# Fitting a nanobody to an acidic and hydrophobic face of thioredoxin

Thioredoxin 1 from Pseudomonas presents a site where carboxylates lie close to leucines, valines and a cysteine. A binder must cover the greasy side chains without stranding the charged ones, which are costly to strip of water. Here a 120-residue nanobody was altered by one or two replacements at a time, and each candidate was compared with the incumbent, the best design so far. All structures and binding changes were computed from modelled interfaces, and none was measured.

Target sequence: MGVANTVIHDLNEYQRILKEHPLVIVLFTSPSCSACLGADKKFNAVAEKYAGRVKSLLLDPSQTPRIDEVDGTPTLLVYEKGDRVEILHGIGAPDEQQNLLECVFSDYAP

Starting nanobody: QVQLVESGGGLVQPGGSLRLSCAASGFPISKKRMSWVRQAPGEGFEWVSSILLPFLIEDGDSAKGRFTTSRDDAKNTLYLQMSNLQPEDTGVYYCATSRRYKDGWEFKSWGQGTQVTVSS

The predicted pose of the binder on its target:
Amino acid sequence: MGVANTVIHDLNEYQRILKEHPLVIVLFTSPSCSACLGADKKFNAVAEKYAGRVKSLLLDPSQTPRIDEVDGTPTLLVYEKGDRVEILHGIGAPDEQQNLLECVFSDYAP
Amino acid sequence: QVQLVESGGGLVQPGGSLRLSCAASGFPISKKRMSWVRQAPGEGFEWVSSILLPFLIEDGDSAKGRFTTSRDDAKNTLYLQMSNLQPEDTGVYYCATSRRYKDGWEFKSWGQGTQVTVSS
């Protein structure tokens, strides 16, 4: 797990990451989320294609400070220059998730 | 090279319907967020709708309840089905590649537009 090994306990740290990187894409998942099955592997696979261009985070909402509008999993957020530019409540059925993630990364990554 | 070509516009009476098409070349439409944008005479651009995937469509206020956005990935074509057209829907309709930006949209590649005229 690339970025998933980083646990962010402090909201100030979360905000610092958002400000330090021009483009940040965050996926929230949890082990108890049936809709998240396999989503972590798909996210990591797509994120690897954009290493160095996109800061990617895979986080568990139970181990992360409360983030506004993250009310369930999976939830995908895109931040550009510290501003949240997109939030998706759900990332589609398992067979749609790879294509959705690829579209989102390609839309925003330089 | 990226090209977008709109078609299907025309003259229609109030309450009528039109289907606009946007044929794309140079990229797979299935891999880009696409938008419909319109411009009424003497006015700025108004976002109409956007589609990323068939289940992820967002409509502007002007489109809700009257317009349906769709695409055919095999034909690489975006569609706008318009119904119950009114004179205020008159304008040039464009398709564009797009992405979210803050509280709005950034439109990148544009077509030439197709004219829609609603008058009795």
């Amino acid at each position: 797990m690339g970025v998933a090994n980083t646990v962010i306990h402090d909201l100030n740290e979360y905000q610092r990451i958002l400000k330090e990187h021009p483009l940040v894409i965050v996926l929230f998942t949890s082990p108890s989320c049936s809709a998240c099955l396999g989503a972590d592997k798909k996210f990591n696979a797509v994120a690897e294609k954009y290493a160095g261009r996109v800061k990617s985070l895979l986080l568990d909402p139970s181990q992360t400070p409360r983030i506004d509008e993250v009310d369930g999993t999976p939830t995908l957020l895109v931040y550009e220059k510290g501003d949240r530019v997109e939030i998706l409540h759900g990332i589609g059925a398992p067979d749609e998730q790879q294509n959705l993630l690829e579209c989102v990364f390609s839309d925003y990554a330089p | 090279q990226v090209q977008l070509v709109e078609s299907g516009g025309g003259l229609v009476q109030p309450g009528g319907s039109l289907r606009l098409s946007c044929a794309a070349s140079g990229f797979p439409i299935s891999k880009k967020r696409m938008s419909w944008v319109r411009q009424a005479p003497g006015e700025g651009f108004e976002w109409v709708s956007s589609i990323l995937l068939p289940f992820l469509i967002e409509d502007g206020d002007s489109a809700k309840g009257r317009f349906t956005t769709s695409r055919d990935d095999a034909k690489n074509t975006l569609y706008l089905q318009m119904s119950n057209l009114q004179p205020e829907d008159t304008g040039v309709y464009y398709c564009a590649t797009s992405r979210r930006y803050k509280d709005g949209w950034e439109f990148k590649s544009w077509g030439q537009g197709t004219q829609v005229t609603v008058s009795s």

Residues are numbered sequentially along each chain, without an antibody numbering scheme.

## The charged contacts of CDR1 and CDR3

The first candidate, R33->Y/Y101->R, was predicted to bind more weakly than the starting design. Binder R33 had formed a salt bridge with target E86, while binder Y101 only grazed target E80 and V85. The candidate could not be placed reliably, so its contacts were unknown. Losing the charge at 33 was a plausible cause, though the two replacements could not be separated.

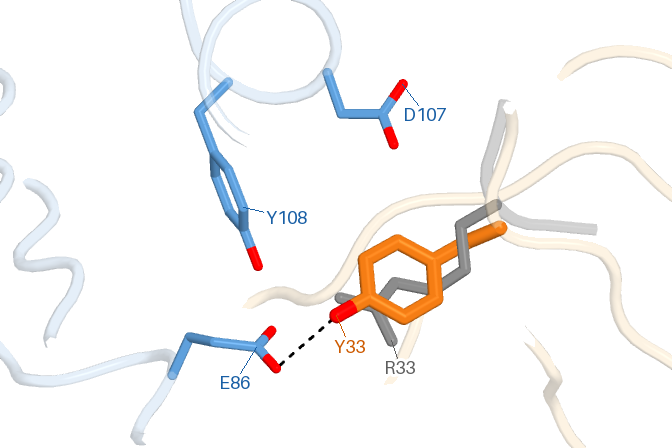
R33->Y near target E86, D107 and Y108, with the old side chain gray, the new one orange and target residues blue. Each close-up shows one of several predicted models, with close polar atoms joined by dashes; the text counts only contacts that most of the models share.

For F55->L/R99->F, the prediction was much weaker binding. In CDR2, F55 had rested against target G92, E96 and L100, and in CDR3, R99 had paired with target E80 and leaned on target Y108. Again no trustworthy pose emerged. Either the lost ring or the lost charge could have been responsible.

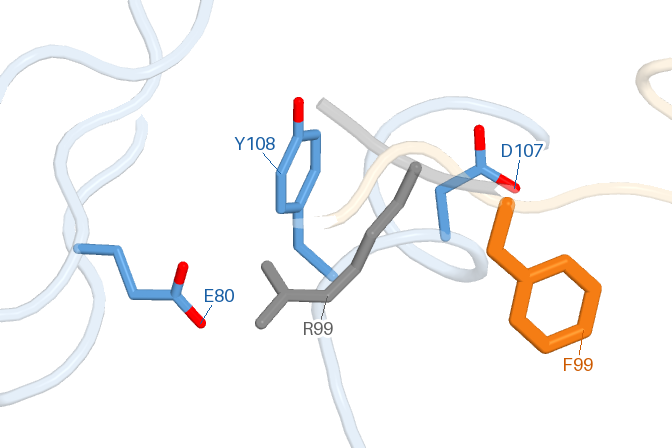
R99->F beside target E80, D107 and Y108.

R33->Q alone was also predicted to bind far more weakly, and its position on the target was uncertain. Glutamine can donate hydrogen bonds but is neutral, which suggested that polarity could not substitute for the salt bridge to target E86. The starting design remained the incumbent.

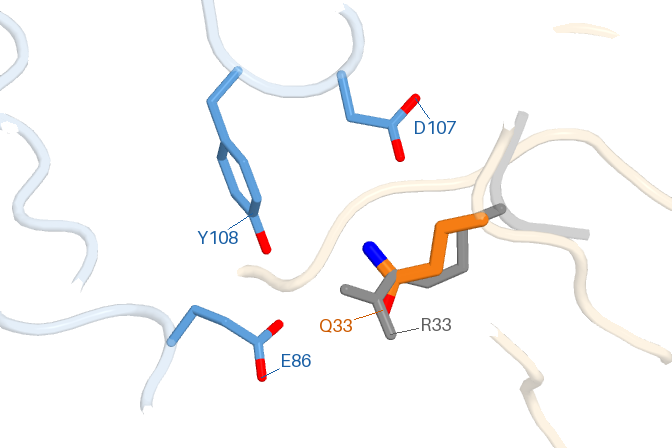
R33->Q with target E86, D107 and Y108.

## CDR2 and nearby CDR1 along the target helix

With L53->M, the nanobody was predicted to bind more tightly. The leucine had packed against target L100, and methionine kept that contact while also reaching target N99. Its longer, unbranched chain probably followed the helix surface better. This candidate became the incumbent.

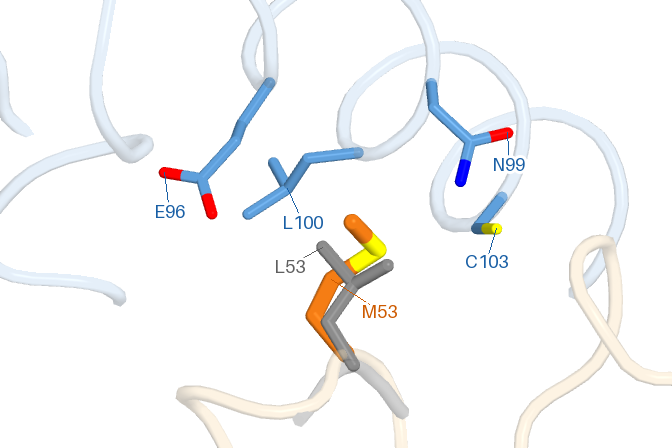
L53->M among target E96, N99, L100 and C103.

F55->W/Y101->V tightened predicted binding again, and both replacements were carried forward. Tryptophan covered the same target residues as phenylalanine had in the incumbent (I91, G92, E96 and L100) and added a hydrogen bond to E96, as its indole NH allows. Binder V101, like the tyrosine before it, only brushed target E80 and V85. This comparison could not assign the gain to either replacement.

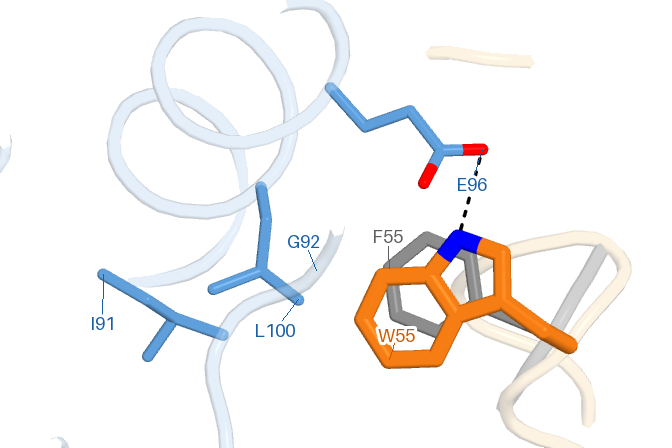
F55->W against target I91, G92, E96 and L100.

S30->N left predicted binding about the same and was not kept. Binder residue 30 reached target N99 through a backbone hydrogen bond both before and after, so its side chain presumably mattered little.

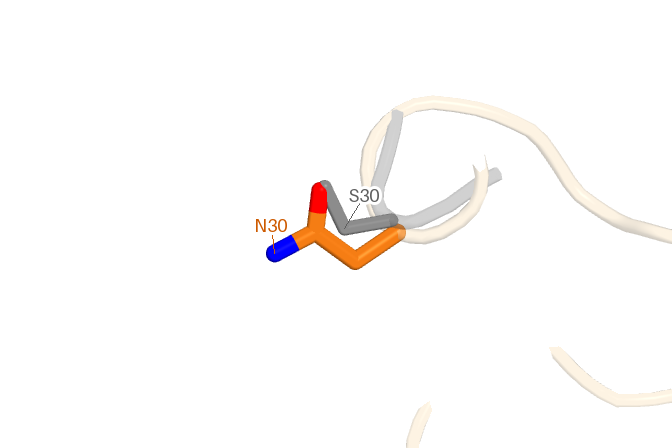
S30->N, with no target residue close enough to draw.

The reversal W55->F made no clear difference to predicted binding either. Phenylalanine retained the packing on target I91, G92, E96 and L100 but lacked the hydrogen bond, which therefore seemed dispensable. Y101->V may thus have contributed to the earlier gain, although its contacts did not show how. The incumbent kept W55.

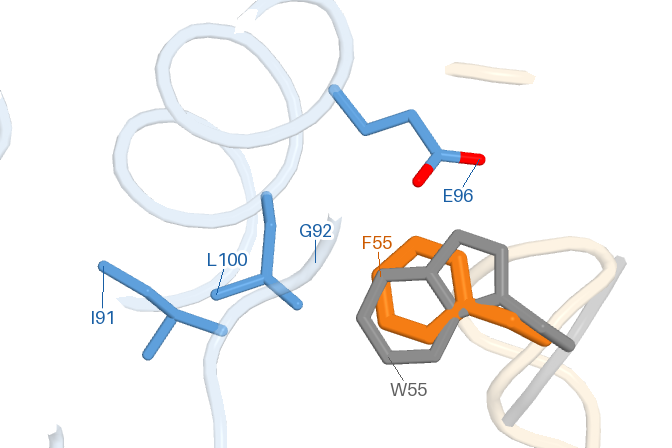
W55->F beside target I91, G92, E96 and L100.

## The lysines and the surroundings of target E86

K31->E/K102->Y was predicted to bind much more weakly. Binder K31 had donated a hydrogen bond to target N99, whereas glutamate merely skimmed target C103 and S106. At binder position 102, tyrosine still lay against target D83 but could not keep the lysine's salt bridge. Removing two positive charges and adding a negative one probably suited this acidic surface poorly.

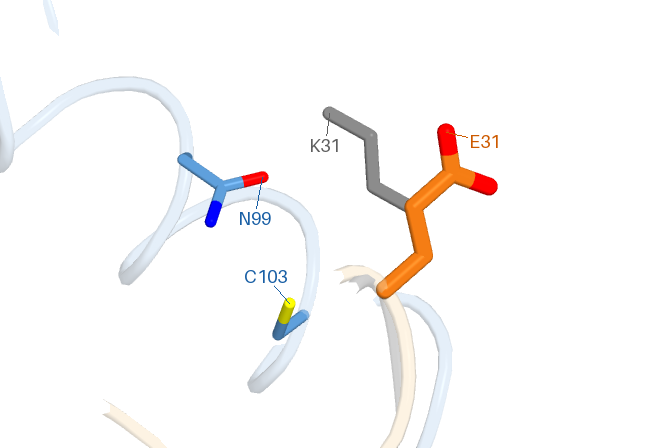
K31->E near target N99 and C103.

Predicted binding held about level with R33->K. Lysine preserved the salt bridge to target E86, although binder R99 lost its packing on target D107 and binder R100 its packing on E86. Set beside the glutamine and tyrosine results, this pointed to positive charge as the requirement at 33. Arginine stayed in the incumbent.

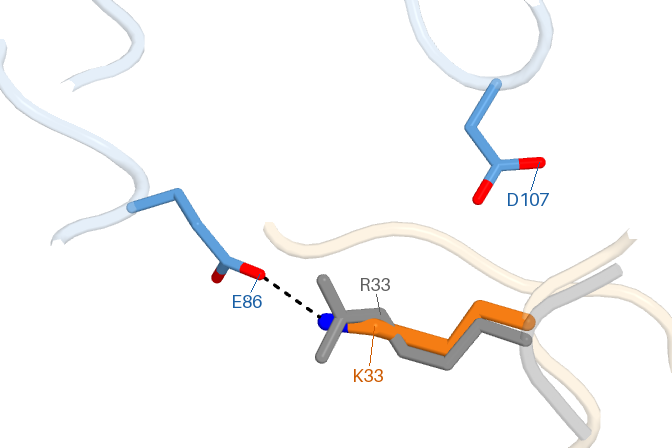
R33->K with target E86 and D107.

## The hydrophobic patch under CDR2

L52->M was predicted to bind about as tightly as the incumbent and was set aside. Leucine had touched target L100 and C103, while methionine touched C103 and V104. Elsewhere, binder R33 gained a backbone hydrogen bond with target D107, and binder R100 lost its packing on target E86. One hydrophobic contact had apparently been traded for another of similar worth.

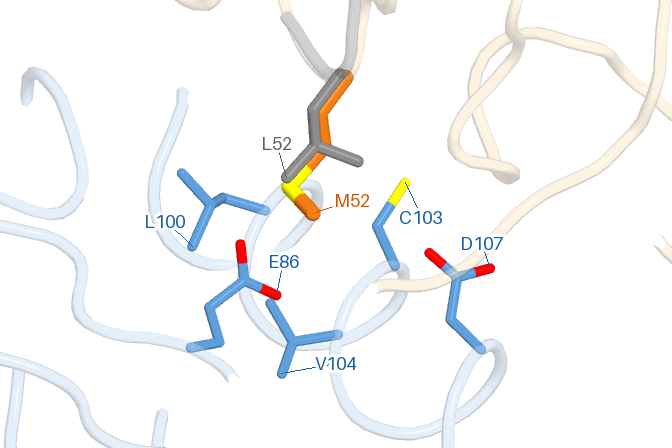
L52->M amid target E86, L100, C103, V104 and D107.

M53->N/L56->N weakened predicted binding. In the incumbent, M53 packed on target E96 and L100, and L56 on target L88, but the asparagines made only glancing contact with those leucines. Neighbouring binder W55 also lost its packing on target I91 and G92 and its hydrogen bond to E96. Short polar amides were probably a poor cover for this patch, and the loop appeared to loosen as a unit.

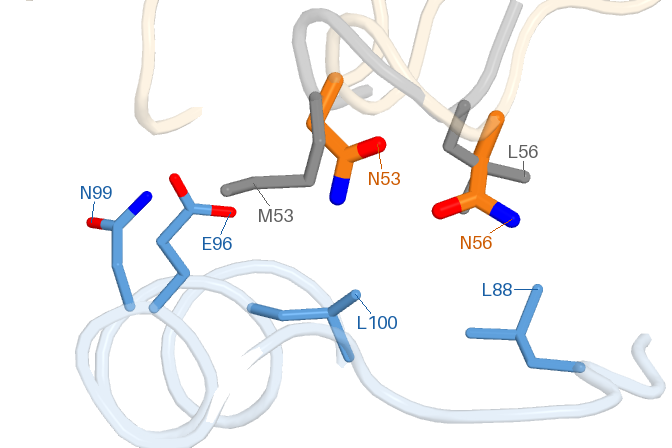
M53->N/L56->N near target L88, E96, N99 and L100.

The candidate W55->I was likewise predicted to bind more weakly. Where tryptophan had spanned target I91, G92, E96 and L100, isoleucine scarcely reached E96. Since phenylalanine had served about as well as tryptophan, a broad, flat ring seemed to matter more than hydrophobicity alone. That reading also fitted the earlier candidate carrying L55.

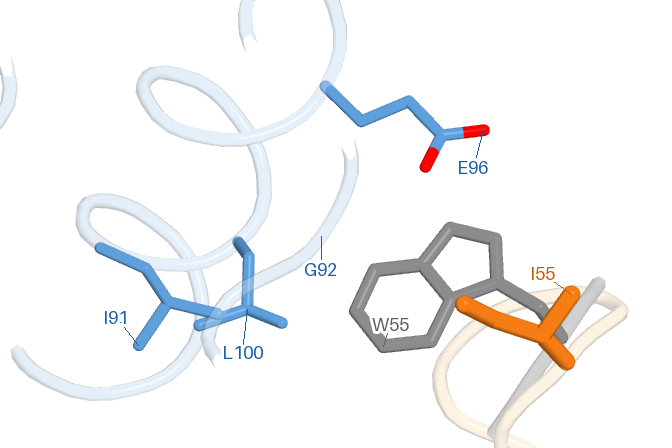
W55->I with target I91, G92, E96 and L100.

## CDR3 and the margins of the interface

R100->V was predicted to bind more weakly than the incumbent. The backbone hydrogen bond to target Y108 survived, but valine did not reproduce the arginine's packing on target E86. A new salt bridge between binder R33 and target D107 did not make up the difference. A long, cationic side chain probably suited this acidic strand better.

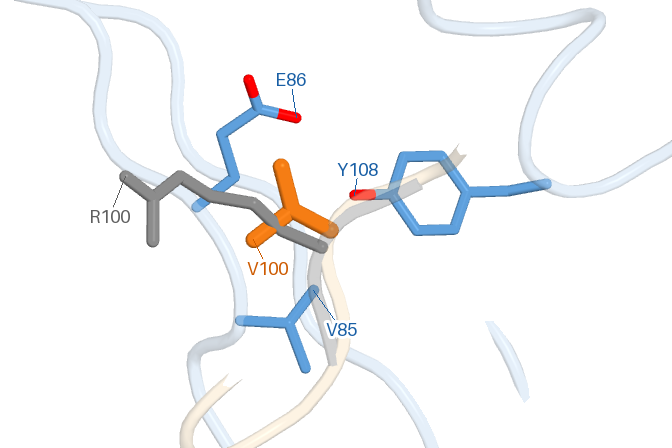
R100->V beside target V85, E86 and Y108.

Tighter binding was predicted for E58->D/E106->L, which became the incumbent. Neither binder position made steady contact with the target before or after. Elsewhere, binder R33 gained a backbone hydrogen bond with target D107, and binder R100 a salt bridge with target E86. Removing a negative charge may have helped near an acidic target, or the loops may have shifted, but the contacts did not establish a cause or single out either replacement.

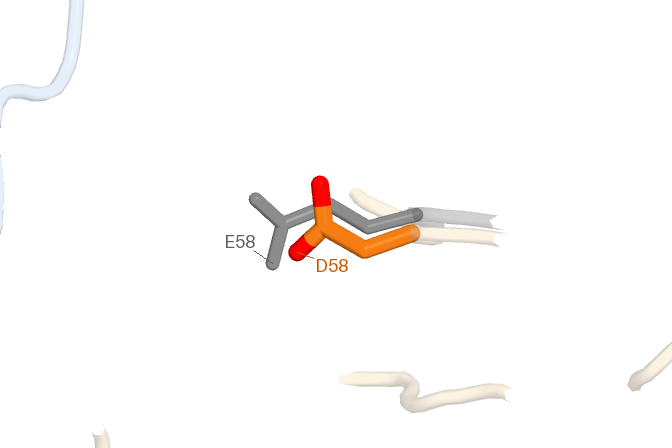
E58->D, with no target residue near enough to be shown.

S98->R/K102->T brought a large drop in predicted binding. Binder S98 had barely met target D107, and arginine now formed a salt bridge with it. Binder R33 also bridged to D107, and binder R100 to target E80. However, T102 lost the lysine's hold on target D83, binder K31 lost its bonds to target N99 and E102, and R33 lost its backbone hydrogen bond with D107. The new ion pairs seemed to come at the expense of an established network.

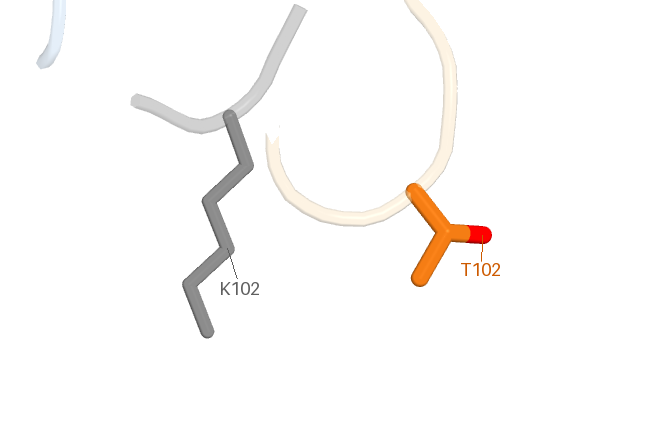
K102->T, with the old binder laid onto the new pose and no target residue close enough to draw.

L56->I/R100->Y was predicted to bind more weakly as well. Isoleucine still packed on target L88. Tyrosine kept the packing on target V85 and E86 and the backbone bond to target Y108, and added packing on Y108, but gave up the salt bridge to E86. Binder K32 gained a hydrogen bond to target S106, while binder L52, M53 and W55 lost contact with target C103, E96 and I91, respectively. Either the missing charge or the altered branching in CDR2 could have caused the decline.

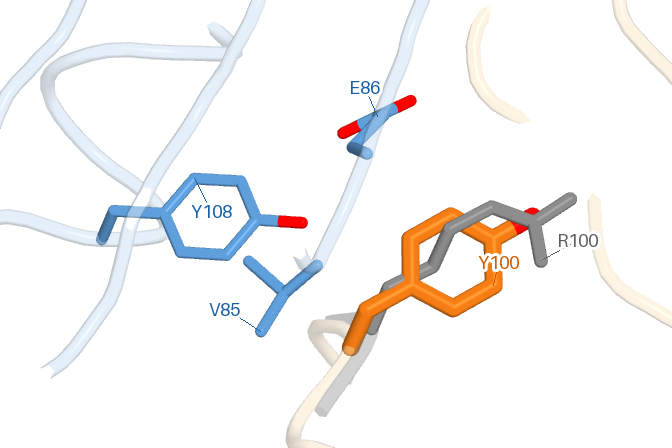
R100->Y against target V85, E86 and Y108.

## The whole interface

The best design carried L53->M/F55->W/E58->D/Y101->V/E106->L. It was predicted to bind far more tightly than the starting nanobody, with a confidently modelled interface.

Final nanobody: QVQLVESGGGLVQPGGSLRLSCAASGFPISKKRMSWVRQAPGEGFEWVSSILMPWLIDDGDSAKGRFTTSRDDAKNTLYLQMSNLQPEDTGVYYCATSRRVKDGWLFKSWGQGTQVTVSS

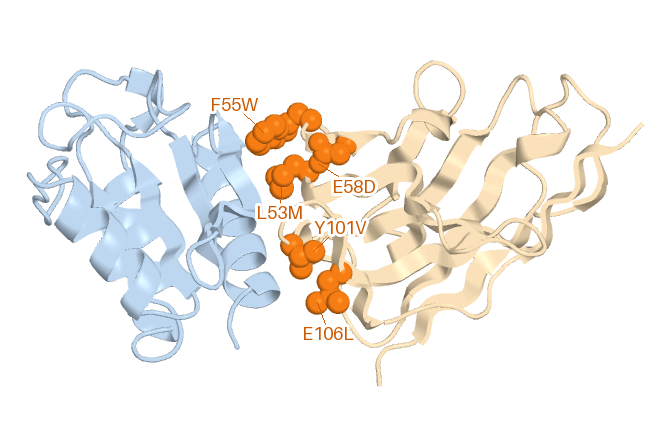
The final complex, with the target pale blue, the binder pale orange and side chains differing from the start as orange spheres.

The predictions favored a hydrophobic CDR2 accompanied by positive charges in CDR1 and CDR3. In CDR2, that meant leucine or methionine at 52 against target C103, methionine at 53 against target L100, an aromatic ring at 55 over target I91, G92, E96 and L100, and leucine at 56 against target L88. Among the charges, the clearest preference was for arginine or lysine at 33, facing target E86, followed by arginine at 100 near the same residue. Binder K31, R99 and K102, paired with target E102, E80 and D83, also looked worth keeping, though they were only ever replaced alongside another residue.

The predictions argued against neutralizing or reversing these charges, putting short polar side chains on the hydrophobic patch, and exchanging the ring at 55 for an aliphatic side chain. They also gave little reward to added salt bridges when existing contacts were lost in return.